# Editing a minibinder against a Chryseobacterium MoaF-like protein

The target is a MoaF-like domain-containing protein from Chryseobacterium. The site in question is made of beta strands and their neighboring loops, and is rich in aromatic residues.

Target sequence: MNKNLLTLFLIVMASLVSNACTEKPKTEKKQEITNKTNNMVNIRNLIGSTYEWKYKEYTYHITLLSDSMVHWKLIKGDYPGATEETDTYVYSPLDQTKIFISWIEKSGLGISAVLDFETMNLYTHGSQNGSLYVNPGKIKKIK

Starting minibinder, 64 residues: MAFKLQMLKAMMKSPEFDDFIKLIESGDIDPDKLYVFHDEDGNPILVKGSAAMEYYDLYKKLQQ

Predicted complex (target, then binder):
């Protein structure tokens, strides 16, 4: 006879799983951007500002609303679809004068752009539904 | 953003465009092939065959 004892039991993970696994390192690294790189472009200095993104036939105003939300609005050019939207963006600093920013729009259009604040050049790749194109432009800060 | 219309307008100036339209109209587009065009400035435009009908429909709307 056996005993398989009880079997309806839960595997009690004795490991104490804390819900505090959400800490992000932060504050301490703020000092490292000391005086030597005060002219360095970073996302915090862009938040709240509106930039014009000017392409050959289309011009947009782009505002970073926070470290994760971007608003874009079509200012010039004819387009029957959405003319403005707020989307979630991600970014990477590339160097002291360049930021690489990307988002996916509700239509499914993926936008990836390098903003070069040394030359004010804009290098945009758009991708949607198996299509990809390269769309260069210029940036300009709007007051 | 209105990038798709901008791409189509650039594709229409590419030497590959007429052949692309003929392939669509004859049903001979390969849905897995990557079709390549270049705008007036040499910037590449890549369209997978499975997306061809979206550009065709937009092209027909412009032709009216």
């Amino acid at each position: 006879m056996n005993k398989n004892l009880l079997t309806l039991f839960l595997i009690v993970m004795a490991s104490l799983v804390s819900n505090a696994c959400t800490e992000k390192p932060k504050t301490e690294k703020k000092q490292e951007i000391t005086n030597k790189t005060n002219n360095m472009v970073n996302i915090r200095n862009l938040i709240g500002s509106t930039y014009e993104w000017k392409y050959k036939e289309y011009t947009y105003h782009i505002t970073l609303l926070s470290d994760s939300m971007v608003h874009w609005k079509l200012i010039k050019g004819d387009y029957p679809g959405a003319t403005e939207e707020t989307d979630t963006y991600v970014y990477s600093p590339l160097d002291q004068t360049k930021i690489f920013i990307s988002w996916i729009e509700k239509s499914g259009l993926g936008i990836s752009a390098v903003l070069d604040f040394e030359t004010m050049n804009l290098y945009t790749h758009g991708s949607q539904n198996g299509s990809l194109y390269v769309n260069p432009g210029k940036i300009k800060k709007i007051k | 953003m209105a990038f798709k219309l901008q791409m189509l307008k650039a594709m229409m100036k590419s030497p590959e465009f007429d052949d692309f339209i003929k392939l669509i109209e004859s049903g001979d587009i390969d849905p897995d092939k990557l079709y390549v065009f270049h705008d007036e400035d040499g910037n590449p435009i890549l369209v997978k065959g499975s997306a061809a009908m979206e550009y065709y429909d937009l092209y027909k709307k412009l032709q009216q």

All structures and outcomes here are computed predictions, untested by experiment. Each mutant is made from, and compared with, the working design, meaning the best one so far.

## Phe3Leu

Taken on its own, Phe3Leu is predicted to disfavor binding. It trades an aromatic ring in the binder's first helix for a smaller aliphatic group. Neither version is placed reliably on the target, so contacts cannot explain the drop. Phe3 stays.

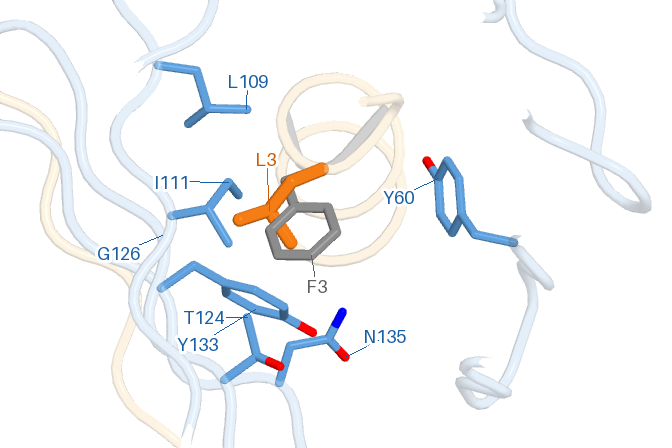
Phe3Leu, with the old side chain gray, the new one orange and target residues blue, including Leu109, Ile111 and Tyr133. Throughout, dashed lines are the polar contacts of just the one model drawn; the text follows the consensus of the predictions, so the two can differ.

## Lys9Met

With Lys9Met, the modelled complex fares about as before. Removing this positive charge from the first helix leaves the binder still without a defined binding mode, and the edit is dropped.

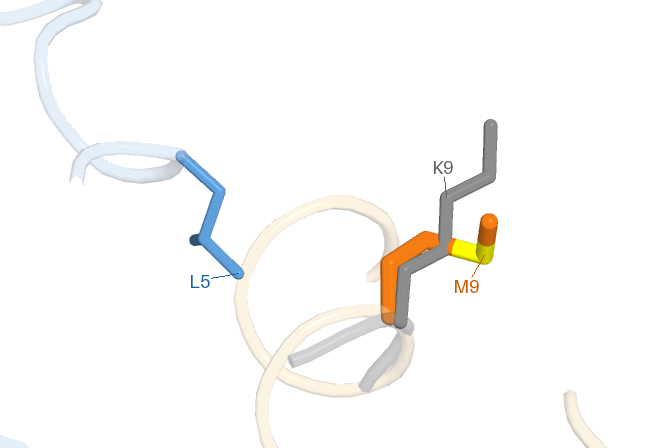
Lys9Met and target Leu5, with the old binder laid onto the new pose.

## Lys4Pro/Pro44Lys

Swapping in Lys4Pro/Pro44Lys is expected to give a far stronger binder. The model now settles on a definite placement. Pro4, in the first helix, only grazes target Tyr79 and Gln128, while Lys44, in the second strand, forms a backbone-to-backbone hydrogen bond with target Val134.

Proline lacks an amide hydrogen and often disrupts strand pairing, yet fits well in a helix's first turn. Either edit could therefore help through the backbone, and their shares cannot be separated. This mutant becomes the working design.

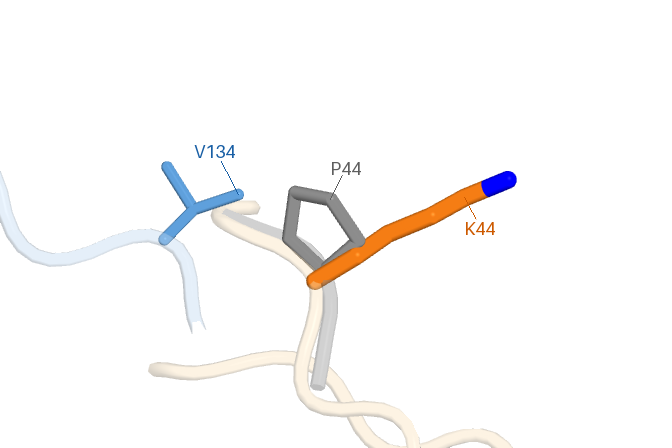
Pro44Lys with target Val134.

## Leu5Pro

With Leu5Pro, the binder is predicted to hold the target about as well as before. Both side chains rest against target Tyr79, which suggests that a compact nonpolar ring can stand in for leucine this early in the helix. Leu5 is retained.

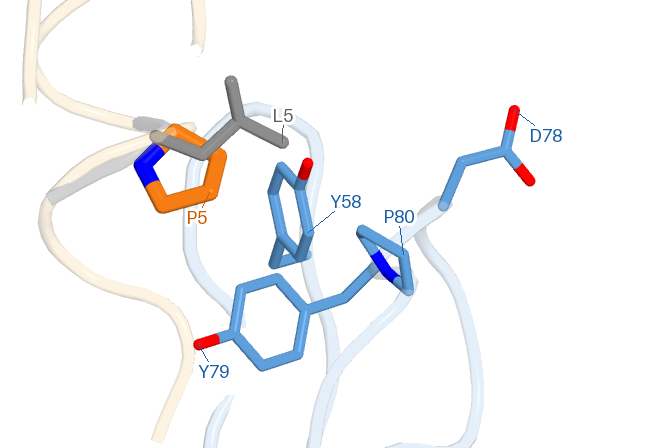
Leu5Pro with target Tyr58, Asp78, Tyr79 and Pro80.

## Lys48Gln

For Lys48Gln, the computed result is weaker binding. This second-strand residue still lies against target Gly130, but its backbone hydrogen bond moves from target Ser131 to Gly130.

Elsewhere, binder Gln6 gains target Tyr133, binder Ala51 gains target Asn129, and binder Met7 exchanges target Asn135 for Ser131. The binder's own Tyr55, in the third helix, loses both its packing and its hydrogen bond with target Tyr133. The new contacts may not repay those losses, and Lys48 stays.

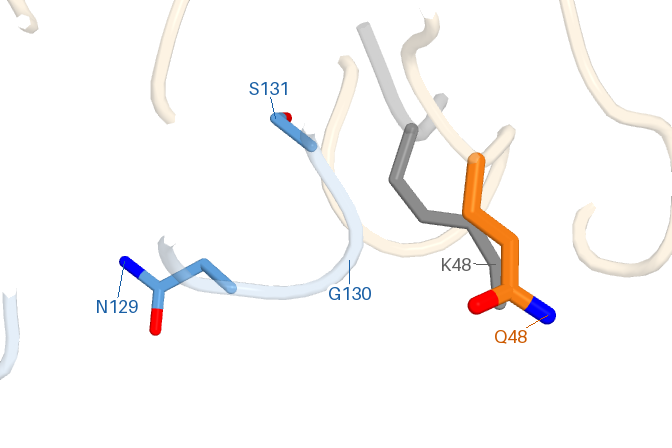
Lys48Gln with target Asn129, Gly130 and Ser131.

## Met7Asn/Val47Gln

Taken together, Met7Asn/Val47Gln appears in the model to disfavor binding strongly. In the first helix, Met7 spans target Tyr133 and Asn135, whereas the shorter, polar asparagine reaches only Tyr133. Binder position 47, in the second strand, skims the target with either residue.

Binder Ala51 picks up target Asn129, but binder Lys48 loses its hydrogen bond to target Ser131, and binder Tyr55 lets go of target Tyr133. Losing nonpolar bulk at either position could be responsible. Neither edit is kept.

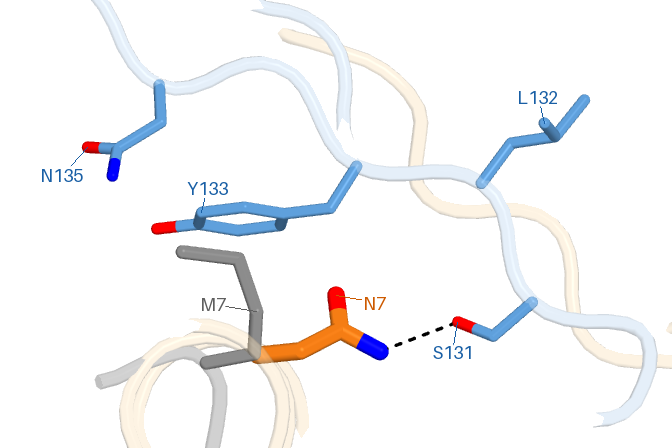
Met7Asn with target Ser131, Leu132, Tyr133 and Asn135.

## Phe3Asn/Ile45Leu

Owing to Phe3Asn/Ile45Leu, the predicted complex weakens sharply and no longer has a reliable arrangement. In the working design, Phe3 fills a pocket lined by target Tyr55, Leu109, Ile111, Thr124, Gly126, Tyr133 and Asn135. Ile45, in the second strand, leans on target Tyr133.

A small amide in that largely hydrophobic pocket is the likelier culprit, though this pair cannot establish it. Both edits are discarded.

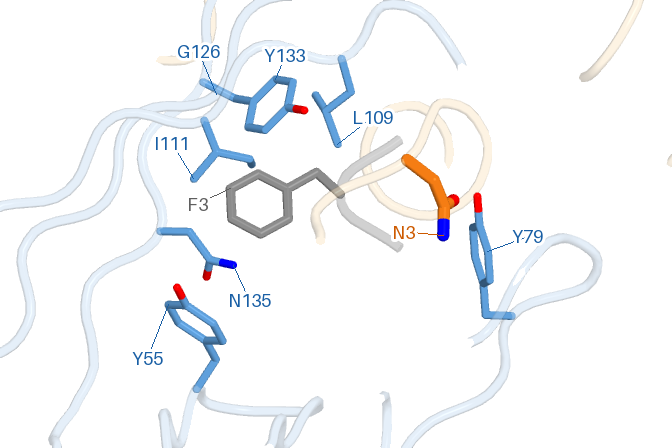
Phe3Asn with target residues including Tyr55, Leu109, Ile111 and Tyr133.

## Leu5Lys

Swapping in Leu5Lys is expected to leave a weaker binder. Lysine keeps the contact with target Tyr79 and adds both a salt bridge to target Asp78 and a hydrogen bond to its backbone, so the contacts alone do not explain the result. Partly stripping water from the charge may cost more than those bonds return, a price that leucine and proline avoid. Leu5 stays.

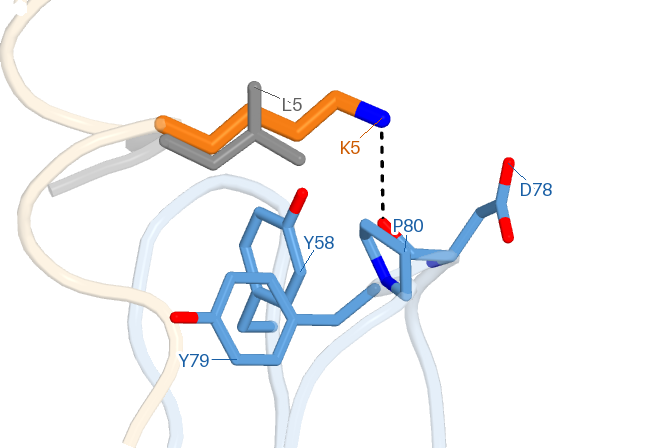
Leu5Lys with target Tyr58, Asp78, Tyr79 and Pro80.

## Gln6Val/Asn43Phe

With Gln6Val/Asn43Phe, the modelled binder holds the target less avidly. Val6, in the first helix, keeps target Tyr58 and adds Tyr133, but cannot make glutamine's hydrogen bond to target Asn135. In the second strand, Asn43 touches target Val134 and Pro136, while phenylalanine touches only Val134.

Binder Met7 also loses target Asn135, and binder Tyr55 loses target Tyr133. The added hydrophobicity apparently fails to compensate, and the pair is dropped.

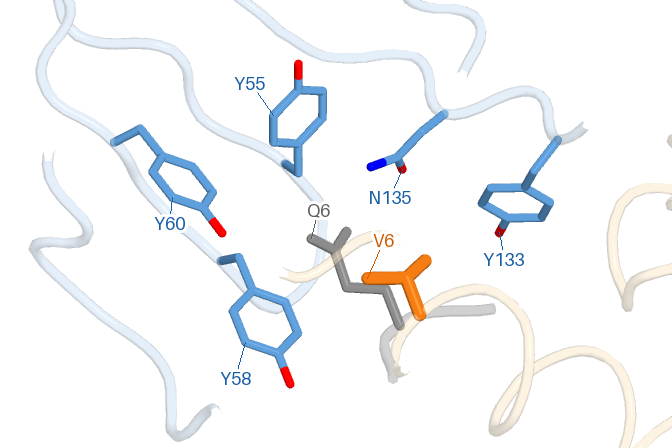
Gln6Val with target residues including Tyr58, Tyr133 and Asn135.

## Met1His/Met7Gln

For Met1His/Met7Gln, computed binding is far weaker, with no dependable placement left. At the binder's N-terminus, Met1 normally nestles among target Tyr55, Tyr60, Trp72, Glu105 and Ile111, and its backbone hydrogen bonds to that glutamate.

A rigid, more polar histidine may fit this aromatic cluster less well than flexible methionine. However, the mutant also gives up Met7, which covers target Tyr133 and Asn135, so the blame cannot be assigned. Both methionines stay.

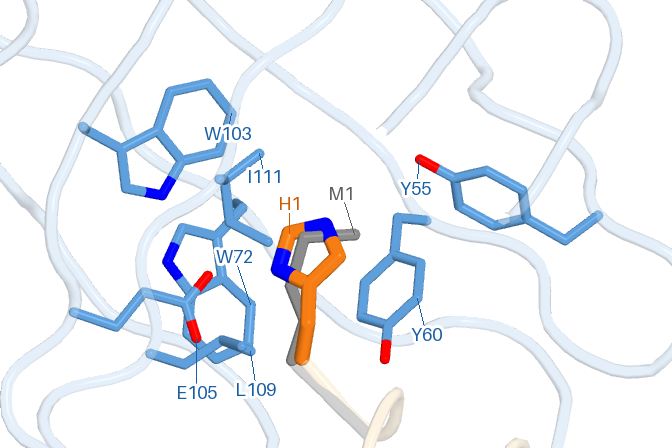
Met1His with target residues including Tyr60, Trp72, Trp103 and Glu105.

## Gln6Phe/Lys9Leu

As a pair, Gln6Phe/Lys9Leu is predicted to disfavor binding heavily. Phe6 still meets target Tyr58 but lacks the hydrogen bond to target Asn135. Leu9 forfeits lysine's salt bridge with target Glu57 and finds no lasting partner.

Packing is also lost between binder Met7 and target Asn135, and between binder Tyr55 and target Tyr133. This side of the helix seems to need at least one of its polar links, and neither edit is carried forward.

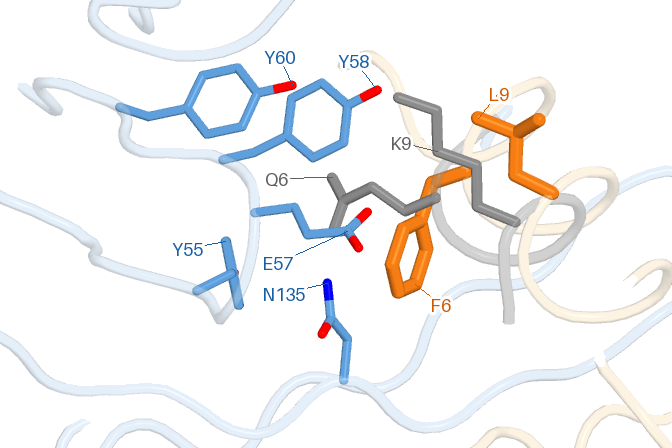
Gln6Phe/Lys9Leu with target residues including Glu57, Tyr58 and Asn135.

## Met7Tyr/Lys44Tyr

Owing to Met7Tyr/Lys44Tyr, the modelled complex weakens. Tyr7 keeps methionine's partners, adds packing against target Val134, and hydrogen bonds to target Val134 and Asn135. Tyr44 preserves the backbone bond to target Val134.

The visible loss is the salt bridge from binder Lys9 to target Glu57. The bulkier residues may nudge the helix out of position, but the contacts explain this result only partly. The working design is unchanged.

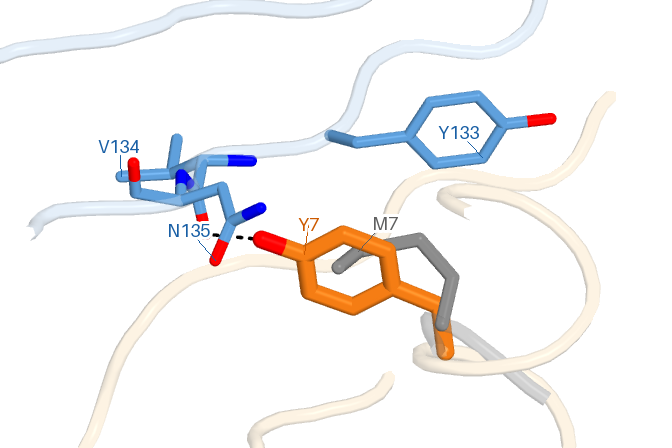
Met7Tyr with target Tyr133, Val134 and Asn135.

## Ala2Trp

Swapping in Ala2Trp is expected to give a far weaker binder. Ala2, in the N-terminal loop, fits against target Tyr58 and Tyr79 while its backbone hydrogen bonds to target Tyr60. Tryptophan retains only Tyr79, and neighboring binder Phe3 loses target Tyr55. The indole is probably too large to let the N-terminus seat fully. Ala2 stays.

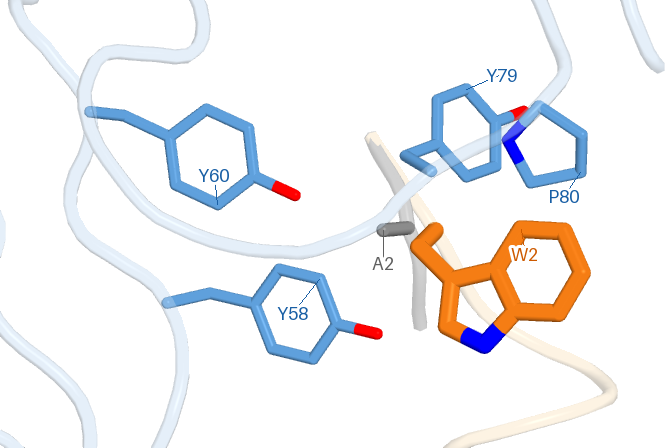
Ala2Trp with target Tyr58, Tyr60, Tyr79 and Pro80.

## Val47Leu

With Val47Leu, the binder may well bind much as before, according to the prediction. Valine brushes target Ser131, and leucine brushes Gly130 as well, as suits a peripheral position.

Binder Gln6, Met7 and Lys48 change partners much as they do in Lys48Gln. Binder Tyr55 again loses its hydrogen bond to target Tyr133 but here keeps its packing, which may be why this shift is tolerated. Val47 is retained.

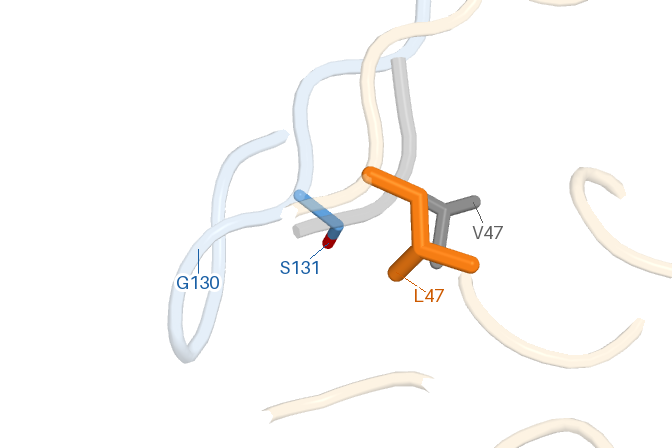
Val47Leu with target Gly130 and Ser131.

## Phe3Asn

For Phe3Asn alone, computed binding is far weaker, and the binder no longer docks convincingly. This edit is thus enough to reproduce the collapse of Phe3Asn/Ile45Leu. Since leucine also does worse in the starting design, the pocket around target Leu109, Ile111 and Tyr133 seems to prefer a large aromatic ring. Phe3 stays.

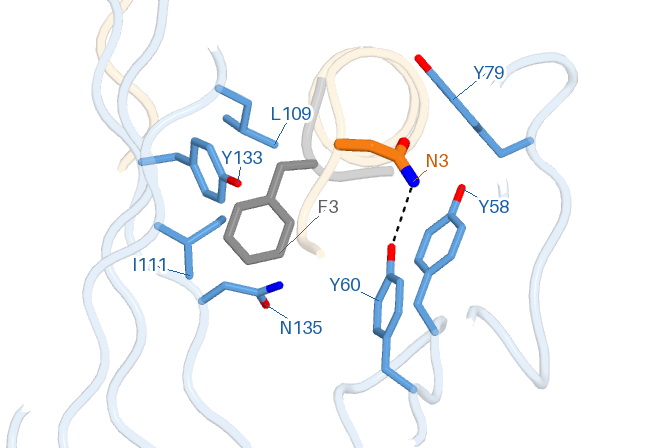
Phe3Asn with target residues including Tyr60, Leu109, Ile111 and Tyr133.

## Ile45Asn

Taken on its own, Ile45Asn is predicted to favor binding. Isoleucine's packing against target Tyr133 gives way to a hydrogen bond from asparagine to the backbone of target Val134. An exposed strand edge offers polar backbone groups that an amide can satisfy and a hydrocarbon cannot, which plausibly explains the gain. The edit is kept.

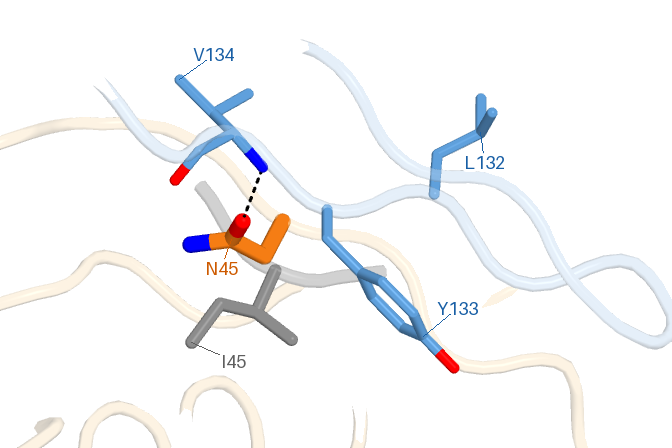
Ile45Asn with target Leu132, Tyr133 and Val134.

## What this target wants from a binder

The best design overall is Lys4Pro/Pro44Lys/Ile45Asn. It has a confidently modelled interface and is predicted to bind far better than the start.

Final sequence: MAFPLQMLKAMMKSPEFDDFIKLIESGDIDPDKLYVFHDEDGNKNLVKGSAAMEYYDLYKKLQQ

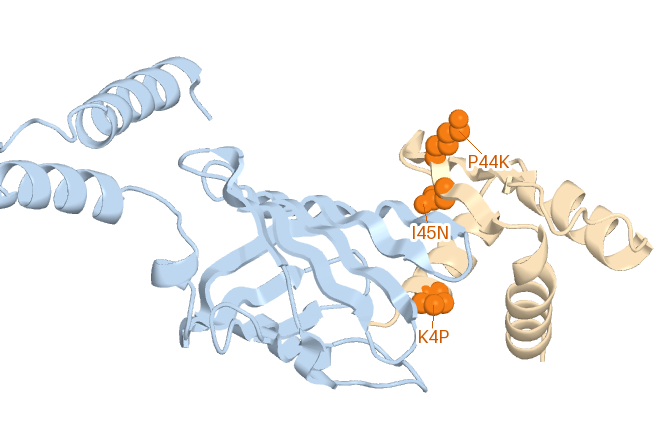
The whole final complex, with the target pale blue, the binder pale orange and the side chains of Lys4Pro/Pro44Lys/Ile45Asn as orange spheres.

The predictions favor a nonpolar N-terminus seated among the target's aromatic residues. The clearest needs are an aromatic ring at binder position 3 and a small residue at position 2. Binder Met1 and Met7 add flexible packing, though they are edited only in pairs, and position 5 accepts leucine or proline. Around this core sit polar links: binder Gln6 to target Asn135, binder Lys9 to target Glu57, and binder Glu40 and Asp41, neither of them varied, to target Lys56.

The models also favor a second strand that runs along the target's strand edge, with no proline at binder position 44, a change tested only alongside Lys4Pro. Binder Asn45 offers an amide to the backbone of target Val134, the backbones of binder Leu46 and Lys48 bond to target Leu132 and Ser131 respectively, and binder Tyr55 rests on target Tyr133.

They argue against bulk at binder position 2, a smaller or polar residue at 3, lysine at 5, glutamine at 48, and making 6 and 9 hydrophobic together. They also caution against chasing extra contacts for their own sake, since Leu5Lys and Met7Tyr/Lys44Tyr both add some and are still predicted to bind more weakly.